# Substitutions in a minibinder against an archaeal GTP-binding protein

The target is a GTP-binding protein from Archaea, possibly a single domain of it: MKMKVCLVGEAAVGKTSLIRRFVLDDFDDKYIQTLGTKVSKKEILTQATDGTGELRIDMTIWDIMGQKGFRELLKEAYFYGAKGILAVCDVTRKRTLDDLDDWIEGVYSVTGRIPIEFLANKVDLEKPELGEEELIQAARAYDSSFHFTSAKSGVNVELAFQSLGERIVKERYARKVVPEE

The starting binder has 70 residues: NKYEELFKELEERIKKKLPDISQEFLDKMKKKALKKGGKYVLLAYIILLLSADIYDKEEIKELIKKVKKR

Folding the sequences together gives this model.
Amino acid sequence: MKMKVCLVGEAAVGKTSLIRRFVLDDFDDKYIQTLGTKVSKKEILTQATDGTGELRIDMTIWDIMGQKGFRELLKEAYFYGAKGILAVCDVTRKRTLDDLDDWIEGVYSVTGRIPIEFLANKVDLEKPELGEEELIQAARAYDSSFHFTSAKSGVNVELAFQSLGERIVKERYARKVVPEE
Amino acid sequence: NKYEELFKELEERIKKKLPDISQEFLDKMKKKALKKGGKYVLLAYIILLLSADIYDKEEIKELIKKVKKR
Repeated sequence: MKMKVCLVGEAAVGKTSLIRRFVLDDFDDKYIQTLGTKVSKKEILTQATDGTGELRIDMTIWDIMGQKGFRELLKEAYFYGAKGILAVCDVTRKRTLDDLDDWIEGVYSVTGRIPIEFLANKVDLEKPELGEEELIQAARAYDSSFHFTSAKSGVNVELAFQSLGERIVKERYARKVVPEE
Repeated sequence: NKYEELFKELEERIKKKLPDISQEFLDKMKKKALKKGGKYVLLAYIILLLSADIYDKEEIKELIKKVKKR
């Protein structure tokens, strides 16, 4: 099963480091970087929701690296076919959580509503500005969940990506089980 | 003009790889990108092709080379 996910958030929240922690094979080719995006691939194993055993997910992770105007210009192409969002903020800078609204609405304008996992990154640093209360409120606004992560220590990085993959699969199986009249 | 044949070629490839994509979506995307120039339409089309099948890197590399030459 192939799925495209978008990794969104301000540049300094640690998106690149999260990808490096999760992904063994990186598509860091100079020709692809010309497109204003970095695309990485990871195979995820989960259980099929119908009990048929293991399900293999080929997740492509799209990190949009261009300037805001450039991203807006090409957002239809960047976000087309995305099945989920990894929304990354920095726990030491509250504004980075607030900034995610614009990113998410930008994706939604192309895809409609799709699953989100919030990644509250940099929990290895001291004096956080964001805690559970803020993340619960943000996640509830999008009917979503969250994880506190550290790219440095590796805390919850794989779990966050895994959780999104599983939610996307559950949404797909729910659509298949509903009878078409 | 110099991009129009390439637009047609890429749209045909896009529709083949993404059969559910609507012409309305493609037209909206093209119109928006064309405000900055035909080069940006080509970039948008290449990004869509990459989204369809990222395992076909050689095709994407060839298309990027064409954009850089123009």

The site is largely hydrophobic. In the starting complex, binder helix 3 lies against the target's L35, W62, F70, L73, A77, Y78 and Y80. Helix 2 meets the target's acidic E72 and E76, while binder residues L18, I21 and F25 gather around Y80. Helix 4 covers the target's F27, Y31 and T34.

All structures and effects described here are computed predictions, untested by experiment. Each mutant is compared with the parent sequence, meaning the best design up to that point.

## Y40H, L48Q and L50A

Together, Y40H, L48Q and L50A are predicted to reduce affinity sharply. In the parent, binder Y40 rests on target F70 and L73, L48 on A77 and Y80, and L50 on W62. The mutant cannot be placed reliably on the target. Making two hydrophobic contacts more polar and trimming a third probably removes too much packing, though their shares cannot be separated.

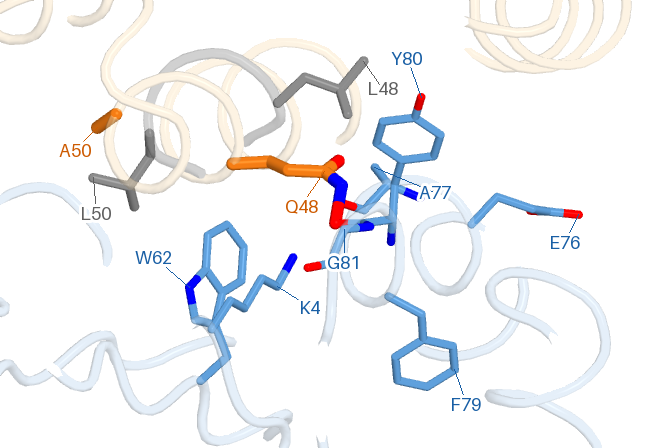
L48Q and L50A near target W62, A77 and Y80, with old side chains in gray, new ones in orange and target residues in blue. Dashes in these pictures mark polar contacts in a single prediction; the text goes by what most predictions agree on, which may be fewer bonds.

## F25E

The predicted binding outlook for F25E is strongly negative. In helix 2, the binder's F25 lies against target E76, Y80 and V110. The mutant has no dependable pose, but a likely explanation is that glutamate gives up the ring's packing and brings a negative charge close to E76.

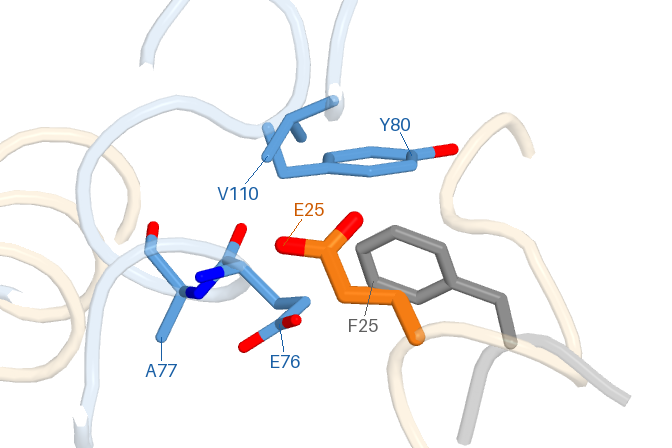
F25E laid onto the parent's pose, near target E76, A77, Y80 and V110.

## I54P

Carrying I54P, the binder is predicted to bind better than the parent sequence. Isoleucine in this loop touches target F27 and T60, whereas proline keeps only T60, so the contacts do not explain the gain. Proline restricts the backbone and may steady the turn between helices 3 and 4. I54P is carried forward.

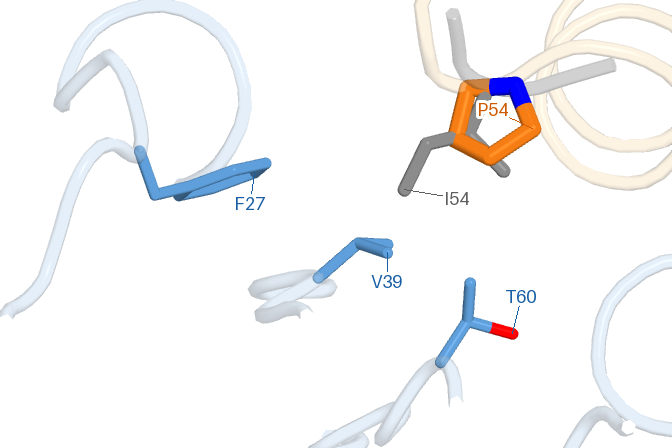
I54P beside target F27, V39 and T60.

## K65E

K65E appears to leave predicted binding about the same. The lysine in helix 4 has no lasting target contact, and glutamate only grazes target Y31. The position seems too peripheral for a charge reversal to matter, and the parent stays.

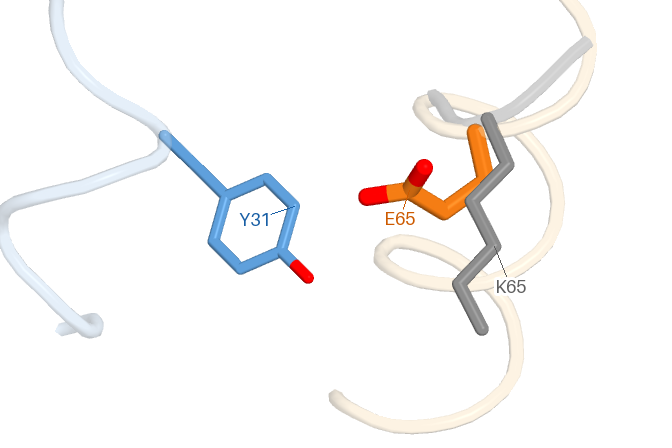
K65E near target Y31.

## K32R, L43I and S51N

With K32R, L43I and S51N, the binder is computed to bind about as strongly as the parent. R32 forms salt bridges with target E72 and E76, where lysine bonded to the E72 backbone and paired with E76. Binder residue 43 moves from target F70 to L35. N51 keeps serine's hydrogen bond to target K4 and adds one to the A77 backbone, but binder I21 loses its backbone bond to target Y80. Gains and losses may cancel, and the set is not kept.

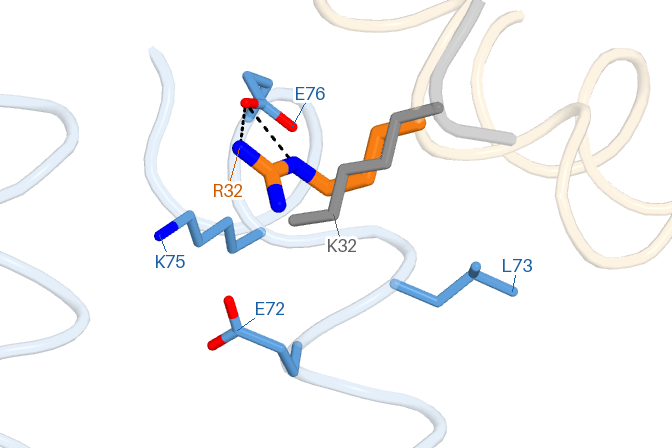
K32R among target E72, L73, K75 and E76.

## M29V, L43I and L50M

The combination of M29V, L43I and L50M is predicted to enhance affinity. In helix 3, L50 touches only target W62, while the longer, flexible methionine also reaches F27, L35 and V39. I43 again trades target F70 for L35. V29 gives up most of methionine's contact with target E76 and A77, while binder K28 gains a salt bridge to E76. Better filling of the hydrophobic patch by M50 is a plausible cause, although it is not isolated here. All three join the parent.

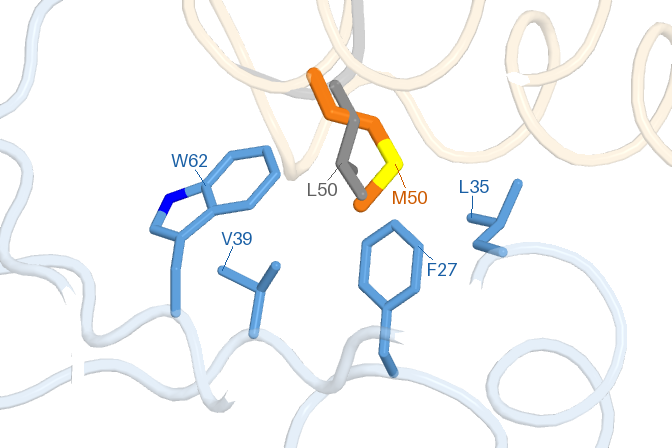
L50M with target F27, L35, V39 and W62.

## K32R, L34M and Y40M

For K32R, L34M and Y40M, the predicted outlook is neutral. R32 retains the salt bridges to target E72 and E76, and binder residue 34 has no steady target contact in either form. M40 stays on target F70 and exchanges L73 for L74, suggesting that a nonaromatic hydrophobic side chain can serve here. The parent is unchanged.

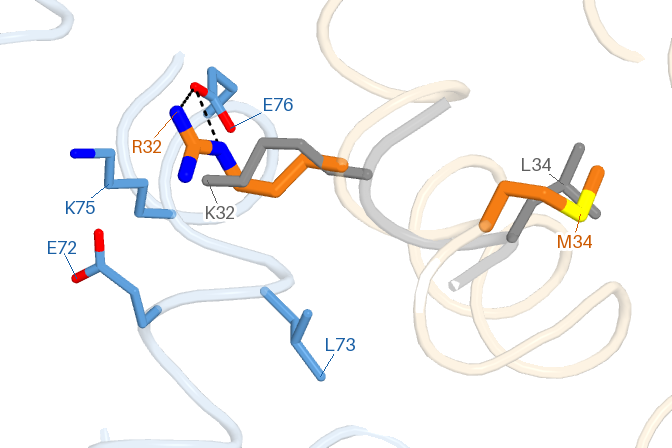
K32R and L34M, with target E72, L73, K75 and E76.

## L18A, K28V and K57I

Carrying L18A, K28V and K57I, the binder is expected to bind worse than the parent. A18 scarcely reaches target Y80, against which leucine packed. V28 cannot make lysine's salt bridge to target E76, and I57 keeps target F27 but loses the hydrogen bond to the D26 backbone. Any of these losses could contribute.

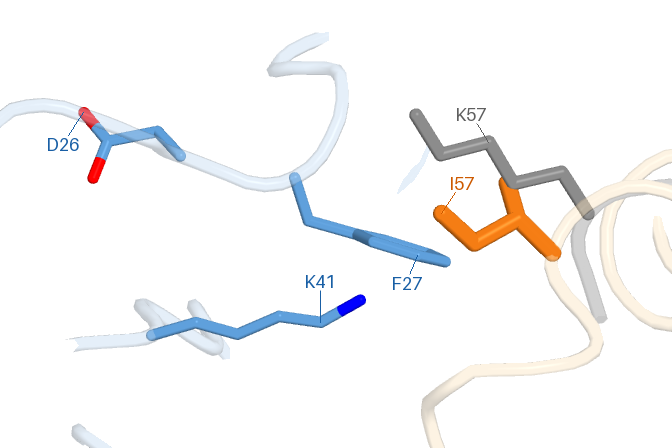
K57I near target D26, F27 and K41.

## L18I, I21E and L48S

L18I, I21E and L48S appear to impair modelled binding severely. All three parent residues touch target Y80, and L48 also meets A77. No reliable complex emerges for the mutant. A charge at 21 and a small polar group at 48 probably break up the hydrophobic cluster around the target's ring.

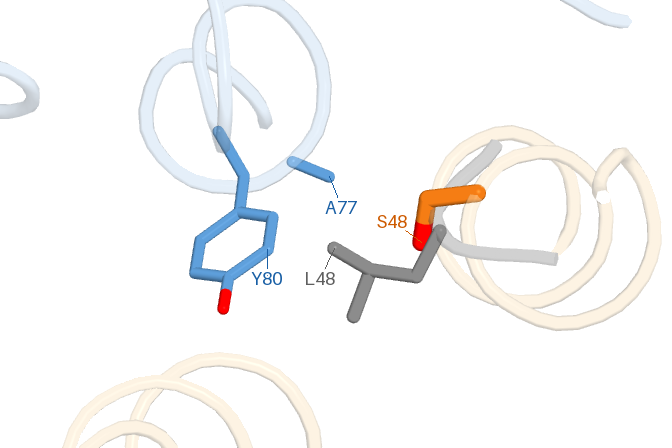
L48S laid onto the parent's pose, beside target A77 and Y80.

## K32R and M50A

With K32R and M50A, predicted binding is weaker than the parent's. Alanine only brushes target W62, abandoning the wider patch that methionine covered. R32 keeps the salt bridge to target E76 but not the one to E72. Since K32R also occurs in two neutral mutants, M50A is the likelier cause.

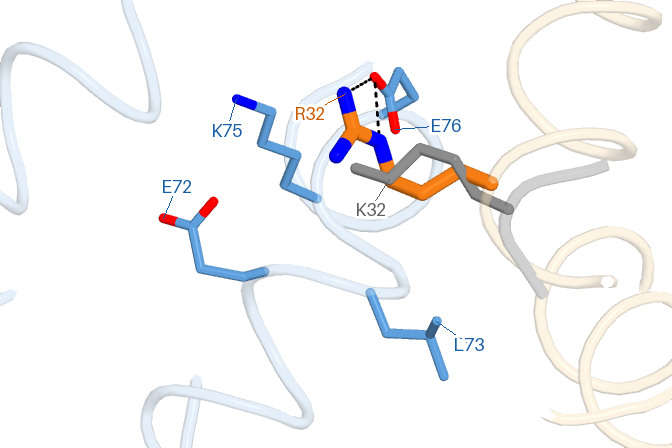
K32R beside target E72, L73, K75 and E76.

## Y55F and K69S

Y55F with K69S is predicted to be an affinity-enhancing change. The loop tyrosine touches target D26, F27, K41 and T60, while phenylalanine keeps only F27. Nearby, binder D53 gains a backbone hydrogen bond to target K2. Residue 69, in helix 4, makes no steady target contact before or after. Removing the hydroxyl may let the loop settle differently, but the contacts give no clear explanation. Both substitutions are carried forward.

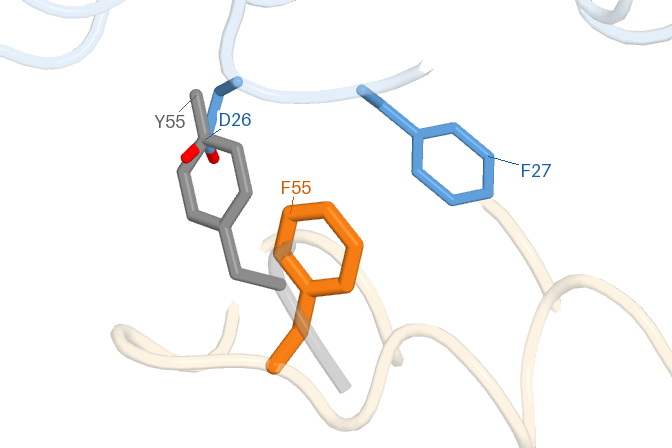
Y55F near target D26 and F27, with the old binder laid onto the new pose.

## I21N and Y40H

The computed outlook for I21N with Y40H is strongly negative. Their own contacts do not show why: N21 keeps its hold on target Y80 and adds a hydrogen bond, and H40 still meets F70 and L73. Elsewhere, binder K32 loses its salt bridge to target E72. Both new side chains are more polar, so the cost of shedding their water may outweigh the added bond.

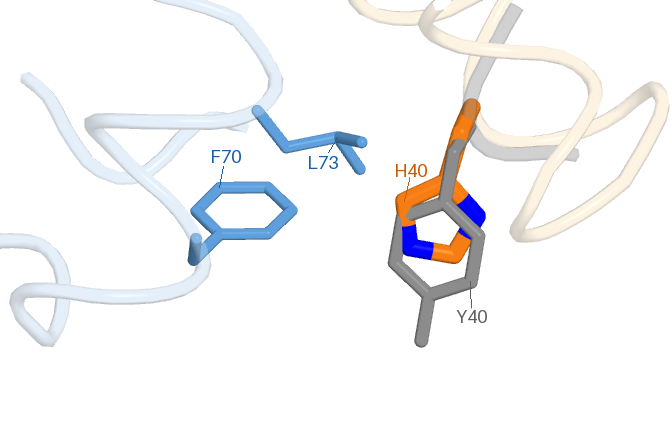
Y40H against target F70 and L73.

## I21F, I60W and I64Q

Carrying I21F, I60W and I64Q, the binder is predicted to bind far worse than the parent. In helix 4, I64 nestles among target F27, Y31, T34 and L35, whereas glutamine merely grazes K30. Residue 60 leaves target F27 and, as tryptophan, takes over Y31, T34 and L35. F21 still touches target Y80 but lacks the backbone bond. The pose shifts, perhaps because helix 4 cannot accommodate the added bulk and polarity.

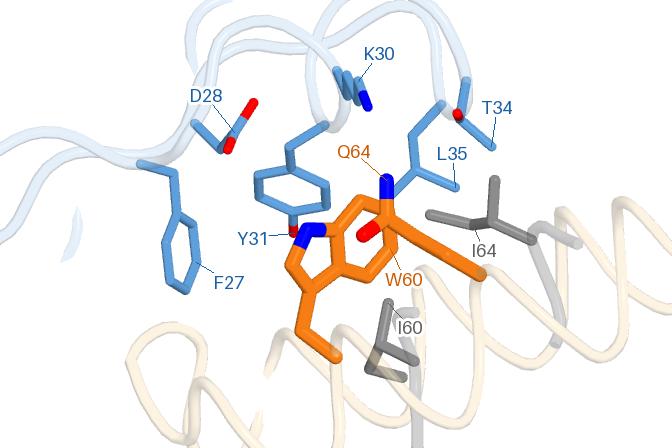
I64Q and I60W with target F27, K30, Y31, T34 and L35.

## K36Y and I47N

K36Y and I47N appear to weaken predicted binding greatly. Binder residue 36 touches target L73 either way. I47, in helix 3, sits against target W62, A77 and Y78; asparagine loses W62 and hydrogen-bonds to T37. That bond is probably poor compensation for putting an amide in a hydrophobic patch, though K36Y may contribute too.

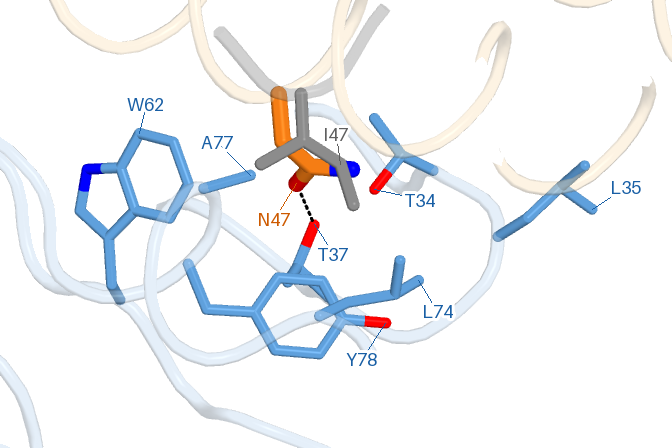
I47N among target T37, W62, A77 and Y78.

## I21L and M50L

With I21L and M50L, the binder is computed to bind more weakly than the parent. L21 stays against target Y80 without the backbone bond. L50 retains target W62 but loses methionine's reach to F27 and L35. Both substitutions conserve hydrophobicity, which suggests that shape matters as well.

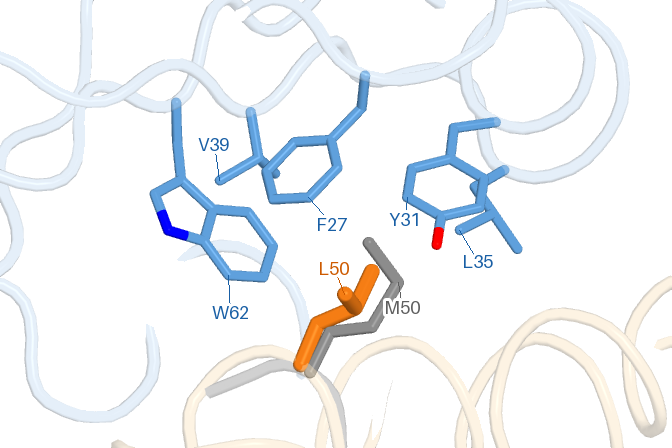
M50L with target F27, L35, V39 and W62.

## A33T and F55W

A33T with F55W is predicted to be affinity-neutral. In helix 2, threonine firms up alanine's faint contact with target L73. Tryptophan extends beyond target F27 to D26, V39 and K41, but binder D53 loses its backbone bond to K2. The broader contact brings no clear benefit, and neither substitution is kept.

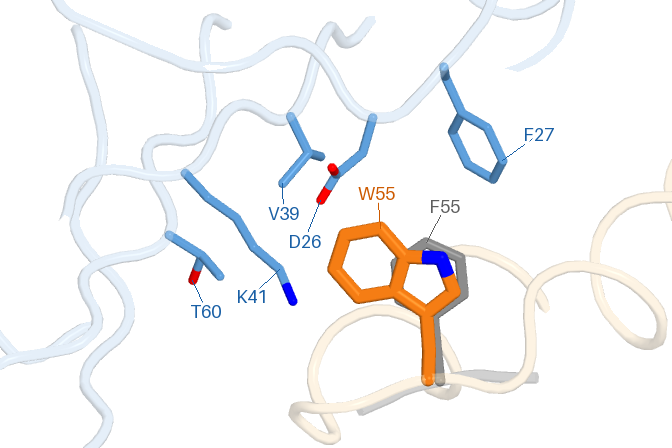
F55W near target D26, F27, V39 and K41.

## The final design

The best design carries M29V, L43I, L50M, I54P, Y55F and K69S. Its interface is modelled with confidence, and it is predicted to bind far better than the starting binder.

Its sequence is: NKYEELFKELEERIKKKLPDISQEFLDKVKKKALKKGGKYVLIAYIILLMSADPFDKEEIKELIKKVKSR

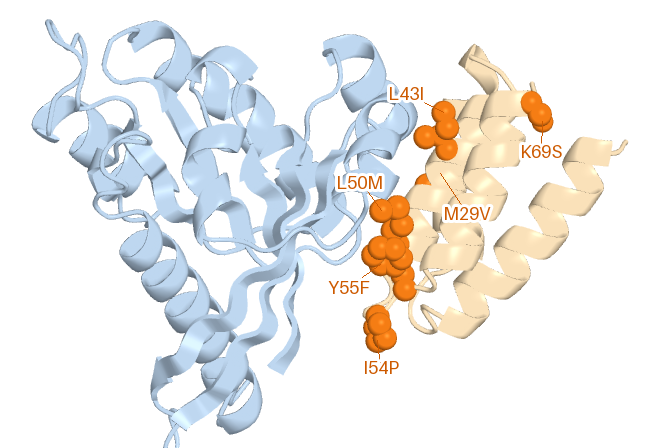
The final complex, with the target in pale blue, the binder in pale orange and side chains that differ from the start as orange spheres.

## What this target wants from a binder

The predictions favor a hydrophobic center on helix 3, with I47 against target W62, A77 and Y78, L48 against A77 and Y80, and methionine at 50 spanning F27, L35 and W62. Around it, they favor binder L18, I21 and aromatic F25 enclosing target Y80, tyrosine or methionine at 40 over F70, and I60 and I64 holding helix 4 against the F27 region. Most substitutions come in groups, so these individual preferences are largely inferred.

At the rim, the favored design pairs positive side chains at 28, 32 and 57 with the target's acidic E76, E72 and D26. The loop before helix 4 does best with proline at 54 and, alongside K69S, phenylalanine at 55.

The predictions argue against polar or charged side chains at the hydrophobic positions, shorter ones at 50, and possibly extra bulk at 60. An added hydrogen bond or broader contact does not by itself mean stronger predicted binding.